The surface this binder covers is mostly helical: a patch of isoleucines and a phenylalanine, bordered by lysines, arginines, a few acidic residues and the two ends of the chain. It belongs to a phage-type transcriptional regulator.

Target sequence: MGINLKIFRIKKGLKQQELADRVGISRYYLSNLETGKANNPSNDLMIKLSRALDTTVEELFFSKED

The starting design, a 90-residue minibinder: SNNNEDEYEDVVVLIFLKLPPKAFRKFYRAMKKAKSLKERIKIARKIMKLTRKDKKIRKLAKKIGIKRLAKVMYKIMKLIAKYNAEYFLQ

Predicted starting complex, target first:
């Protein structure tokens, strides 16, 4: 879940603080999302992150692990 | 705080994004097969040779150190494989 968030952020060339500012969360909370220490973002936050990273909620938060 | 670990992970992801597509899978299989940290360090050095033209990456990797870099590389490789980050593995 969280590693795709980090991958997409880095592909966009964004620092953690920059993305956190764009979506209105702390850098600490974003770090926890990326490391898997937090794994229950609100639907609104998932949409904001997906839009900021120019991708879908599915790609960002729902891995294809089968 | 996880600031240093986040920075190390960011550098590792940046390194992996510069690898040729088939190279990531080859290095991941090698990392899985390795039986010691010393073996993983050798693999990390090979990965770094493929990206050494990037001065920013080289400077950041030198600051981290090859031993820690090898550990973080394997950690990130396992996460990528577990979550099937297809665009990364293609």

All structures and outcomes here are computed, so statements about binding describe how good an interface looks in prediction, with no experiment behind them. Each mutant is built on the current lead, the best design so far, and compared with it.

The first mutant combines D6→W, L17→Y and K82→N, and predicted affinity is lower. The tryptophan gives up salt bridges to target K6 and R27 and a hydrogen bond to S31, lying instead against I10, G13, L14 and K15 as the binder shifts. The tyrosine hydrogen-bonds to the backbone of target I7, while the asparagine has no lasting partner. No single swap can be blamed.

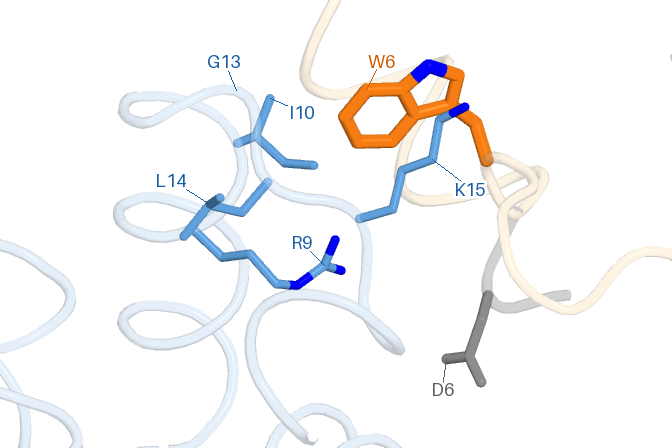
D6→W, with the old binder overlaid on the new pose, the old side chain in gray, the new in orange, and target R9, I10, G13, L14 and K15 in blue. In every panel, a dashed line is a polar contact in that particular model; the text counts only contacts that most of the models share.

With E9→F, predicted affinity decreases sharply. The glutamate, on binder helix 1, rests against target K6 and pairs with its charge. A phenyl ring cannot form that salt bridge, which may be why the mutant has no reliable placement on the target.

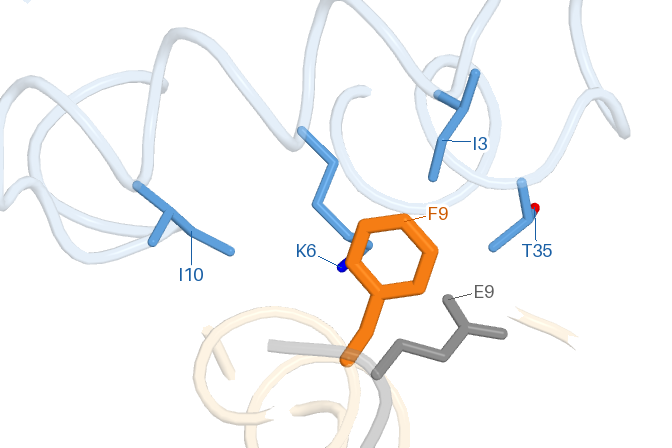
E9→F, overlaid on the earlier pose, near target I3, K6, I10 and T35.

Y83→R increases predicted affinity and becomes the current lead. On helix 5, the arginine keeps the tyrosine's contacts with target M1 and I3 and adds a salt bridge to E65. Binder F88 also gains contacts with target N4, F8 and K11, so the benefit could come from either place.

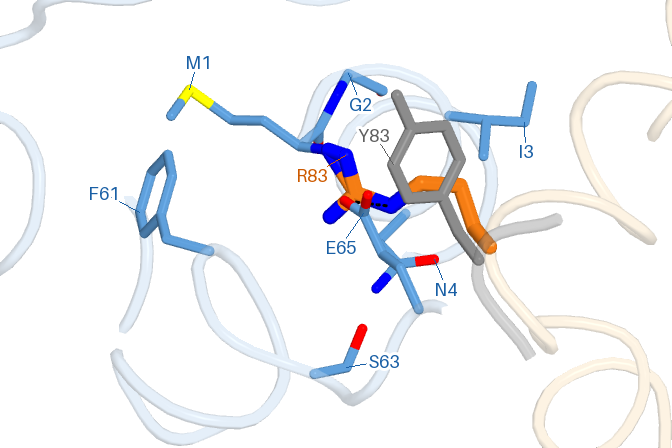
Y83→R beside target M1, I3, S63 and E65.

Next door, K82→R makes the design less likely to bind, by the model. The lysine only grazes target E65 and D66, and the arginine holds on to nothing. With the charge unchanged, these contacts offer little explanation.

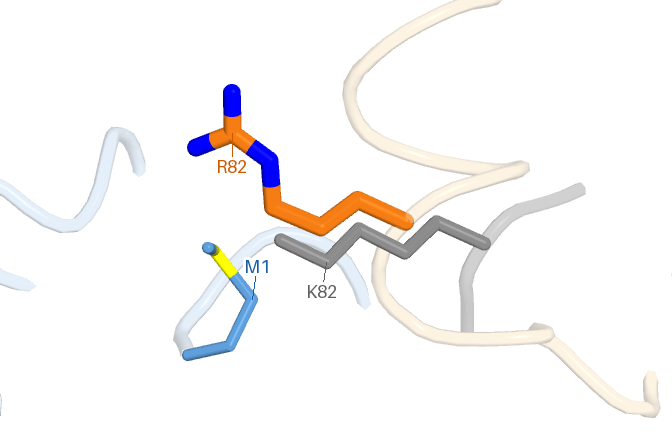
K82→R with target M1.

Predicted affinity is higher with L79→K, which is carried forward. Both side chains lie against target I3, the lysine presumably using its hydrocarbon stem. Neighboring binder I80 now reaches I3 too, so helix 5 may sit more snugly.

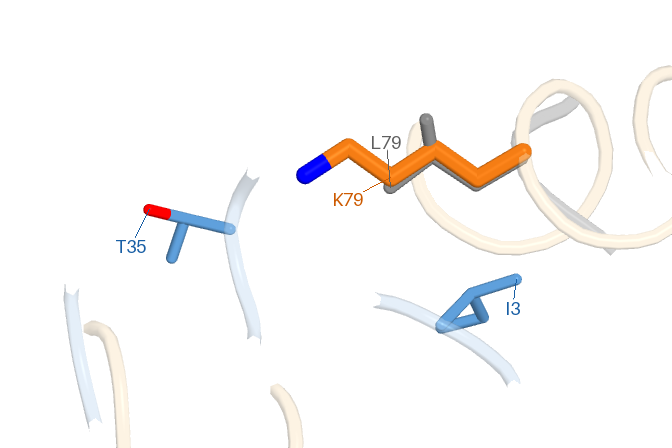
L79→K near target I3 and T35.

Restoring the tyrosine with R83→Y leaves predicted affinity about the same, and the current lead keeps its arginine. Either residue touches target M1 and I3, though the mutant loses binder I80's contact with I3. In this K79 background the arginine already lacks its bridge to target E65, which may explain why it no longer has an edge.

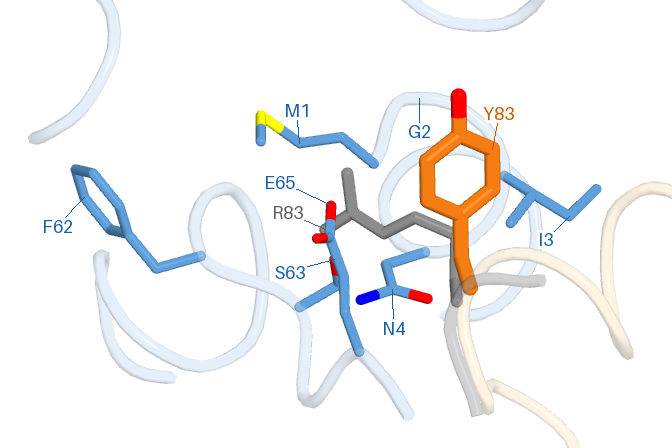
R83→Y among target M1, I3, S63 and E65.

Back on helix 1, D6→S decreases predicted affinity. The aspartate touches target Q16, forms a salt bridge with R27 and hydrogen-bonds to S31. Serine offers just a hydrogen bond to Q16, probably a poor trade for the charge pair.

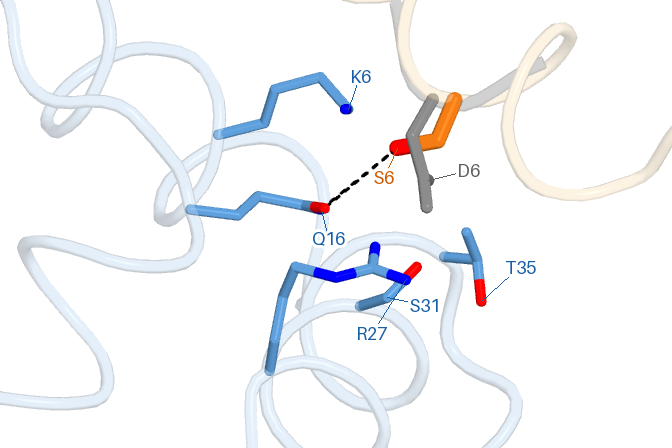
D6→S facing target Q16, R27 and S31.

The K82→F mutant has lower predicted affinity. The lysine's faint brush with target E65 disappears, and the ring finds no stable partner. Binder R83 also loses touch with target M1, so the cost may be indirect.

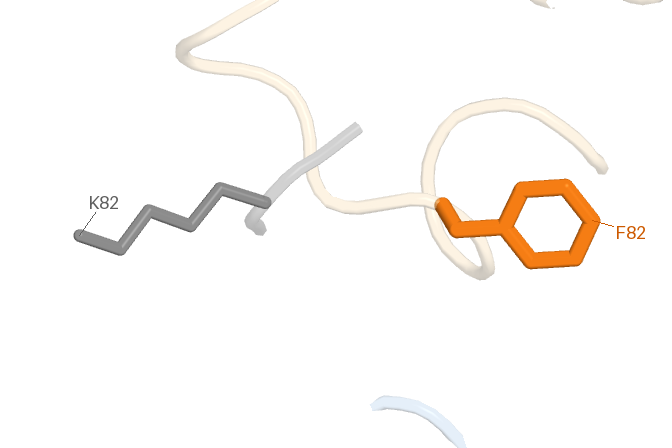
K82→F, with the old binder overlaid on the new pose and no target residue near enough to draw.

L89→G leaves the design far less likely to bind, by the model. This helix 6 leucine only skims target I7, yet without it binder F88 leaves target N4 and F8, and binder I80 leaves target I3. Glycine tends to destabilize helices and may loosen the segment that presents F88.

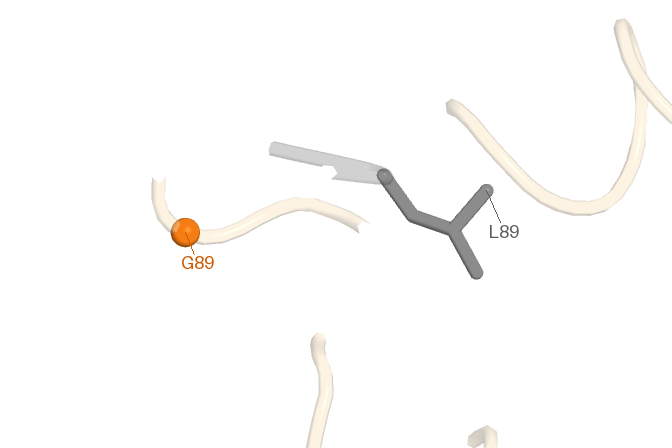
L89→G, with the old binder overlaid on the new pose and no target residue in drawing range.

Predicted affinity decreases with D6→E. Glutamate keeps the links to target R27 and S31 and hydrogen-bonds to Q16, so the contacts do not account for the result. Perhaps the longer, more flexible side chain costs more to hold in place.

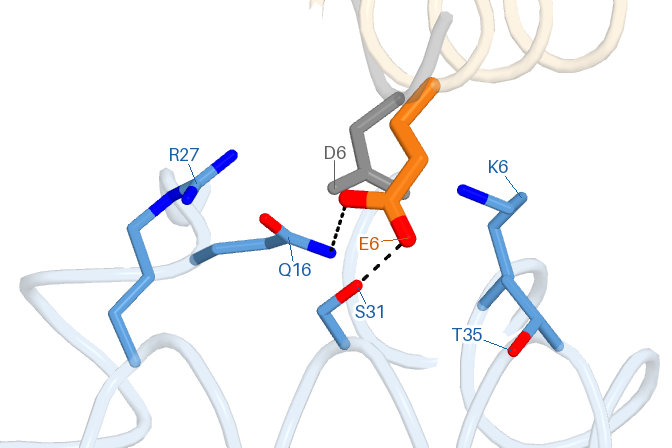
D6→E beside target Q16, R27 and S31.

When D6→N, L17→H and K79→A come together, predicted affinity is much lower, and no dependable binding pose emerges. The swaps remove the charge facing target R27, put a polar ring where leucine covers target I10 and K11, and shorten the side chain on target I3. Any of them could contribute.

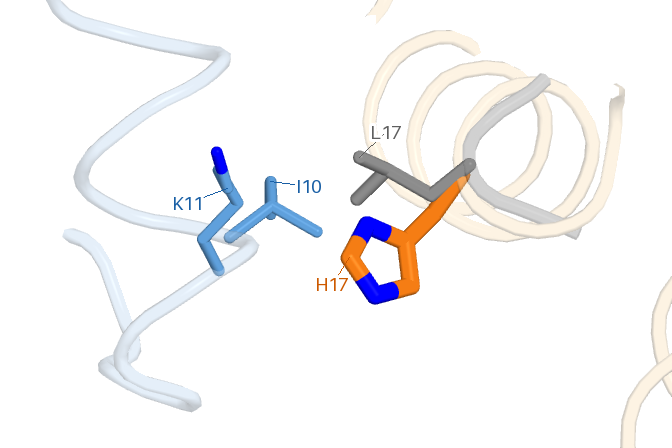
L17→H, overlaid on the earlier pose, with target I10 and K11.

Another combination, N3→Q, R83→Y and F88→L, increases predicted affinity, and all three swaps enter the current lead. Binder Q3 leans on target R27 where the asparagine made a hydrogen bond, and Y83 stays on target M1 and I3. The leucine keeps the phenylalanine's contacts with target N4 and F8 and its backbone hydrogen bond to K11, but touches I7 in place of E59. That may suit a greasy side chain better, and target E59 now hydrogen-bonds to binder Y87. Still, the credit belongs to the set.

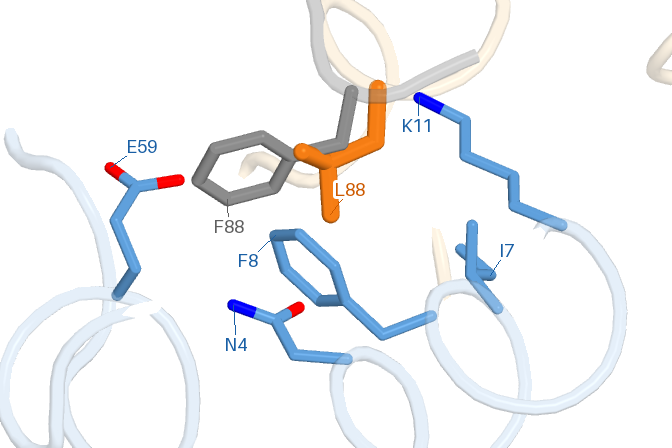
F88→L among target N4, I7, F8, K11 and E59.

Y83→S has little effect on predicted affinity and is not kept. Serine hardly reaches target M1 and I3, where the tyrosine rests, suggesting that the ring's packing is dispensable here.

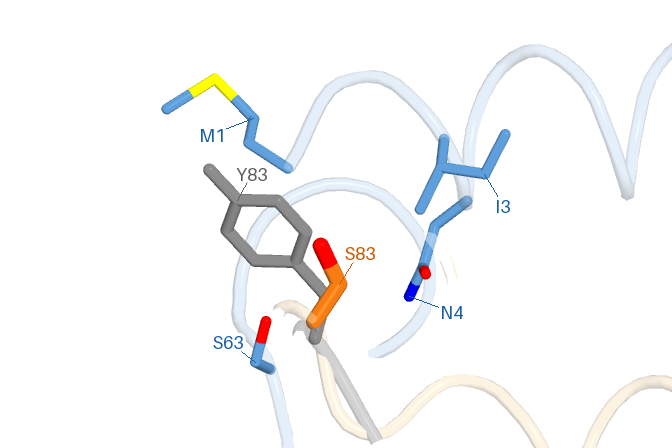
Y83→S near target M1, I3, N4 and S63.

With L88→S, the design is less likely to bind, by the model. The small polar side chain abandons target N4, I7 and F8 and merely brushes K64. The backbone hydrogen bond to target K11 goes too, as does binder Y87's bond to target E59. Leucine appears to anchor this end of the binder.

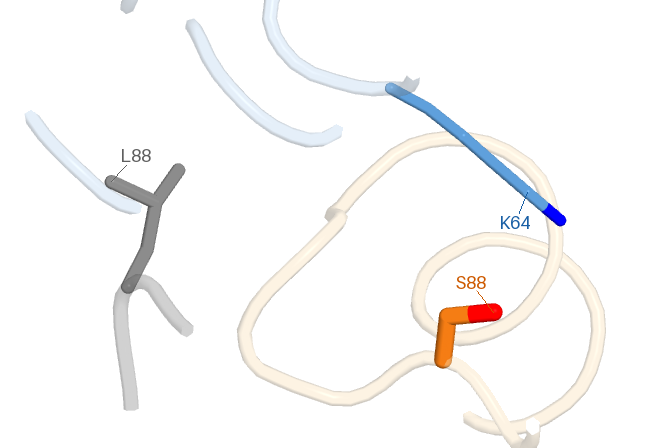
L88→S near target K64, with the old binder overlaid on the new pose.

Predicted affinity holds roughly steady for L88→Y, so the leucine stays. Like the earlier phenylalanine, tyrosine covers target N4, F8 and E59 and keeps the backbone bond to K11. Binder Y87 loses its bond to target E59, which suggests that filling the patch matters more than that bond.

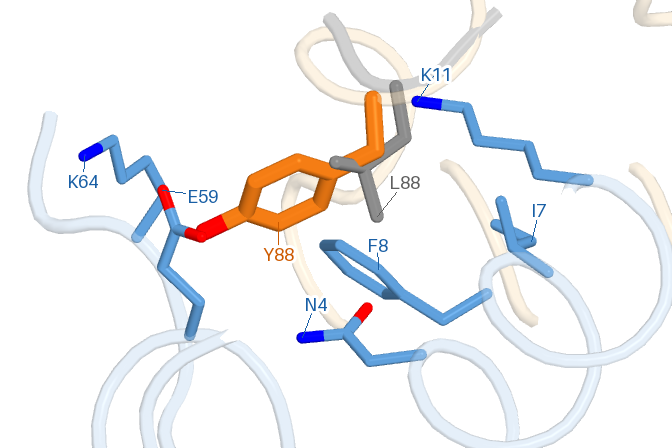
L88→Y with target N4, I7, F8, K11 and E59.

For L88→T, predicted affinity is lower. Threonine settles against target K64, losing all of leucine's contacts, and binder Y87 again lets go of target E59. Like serine, it seems too small and polar for the hydrophobic patch.

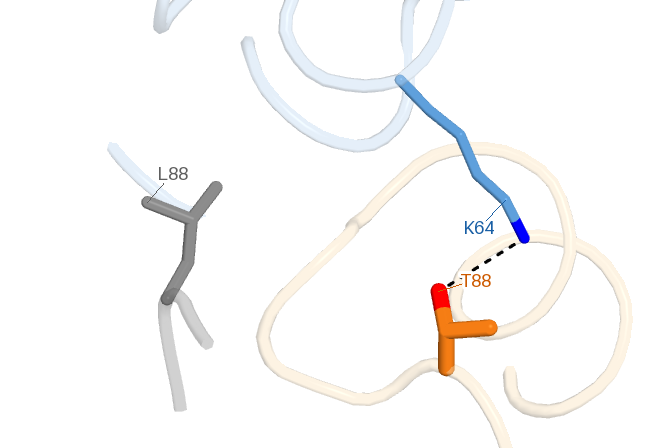
L88→T beside target K64, with the old binder overlaid on the new pose.

D6→G decreases predicted affinity. With no side chain, the position loses target Q16, R27 and S31 and only skims K6. Binder S1 and Q3 also come away from target Y28 and R27, so the aspartate may help secure the start of the chain.

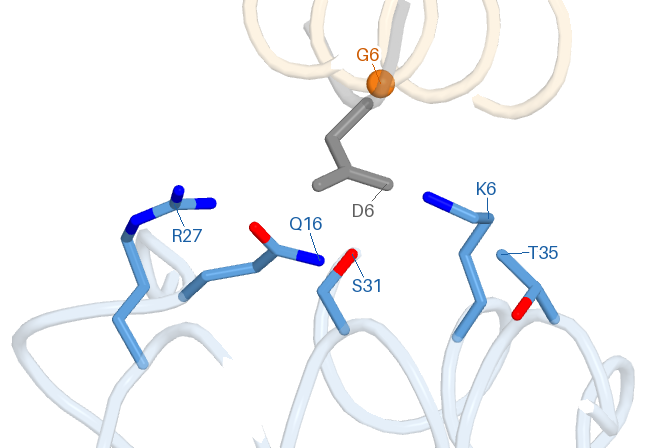
D6→G facing target K6, Q16, R27 and S31.

Predicted affinity is far lower for V13→G, which cannot be placed on the target with any certainty. The valine nestles among target K6, I7 and I10. Glycine probably leaves a gap in this hydrophobic contact and may weaken helix 1 as well.

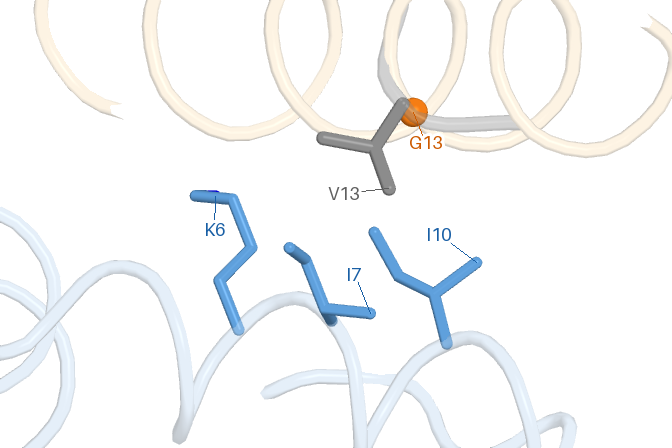
V13→G, overlaid on the earlier pose, with target K6, I7 and I10.

The Y83→F mutant is about as likely to bind as the current lead, by the model, and is not adopted. Phenylalanine keeps target M1 and I3 and adds N4, F62 and S63. Extra packing here seems to matter as little as its loss does with serine.

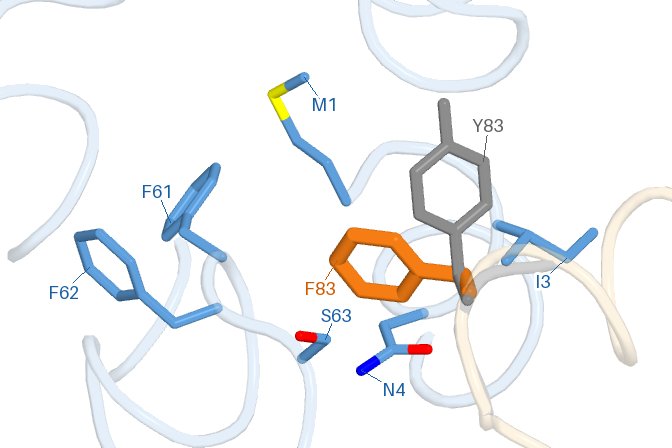
Y83→F among target M1, I3, N4, F62 and S63.

The best design overall carries N3→Q, L79→K and F88→L, with position 83 back at its original tyrosine. Its predicted affinity is far higher than the start's, and its interface is modelled with confidence.

Final sequence: SNQNEDEYEDVVVLIFLKLPPKAFRKFYRAMKKAKSLKERIKIARKIMKLTRKDKKIRKLAKKIGIKRLAKVMYKIMKKIAKYNAEYLLQ

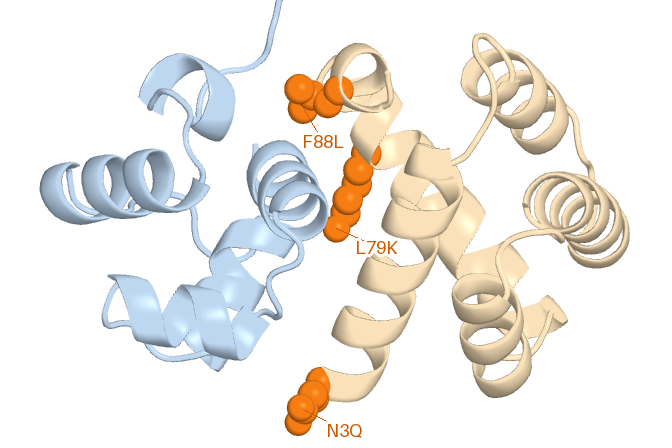
The whole final complex, with the target in pale blue, the binder in pale orange and the side chains that differ from the start as orange spheres.

Against this target, the predictions favor hydrophobic packing flanked by acidic side chains. On binder helix 1, that means valine at 13 against target I7 and I10, glutamate at 9 for target K6, and aspartate at 6 for target R27 and S31, where even glutamate falls short. Binder D10, L14 and L17 complete this face, though none is tested alone. On helix 6, position 88 does best with a bulky side chain, such as leucine or tyrosine, over target N4 and F8. On helix 5, lysine is preferred to leucine at 79, beside target I3, while 83 tolerates a wide range.

The predictions argue against glycine at binder positions 6, 13 and 89, removing the acids at 6 or 9, and small polar residues at 88. They also favor keeping binder K82 and L89, even though both scarcely touch the target.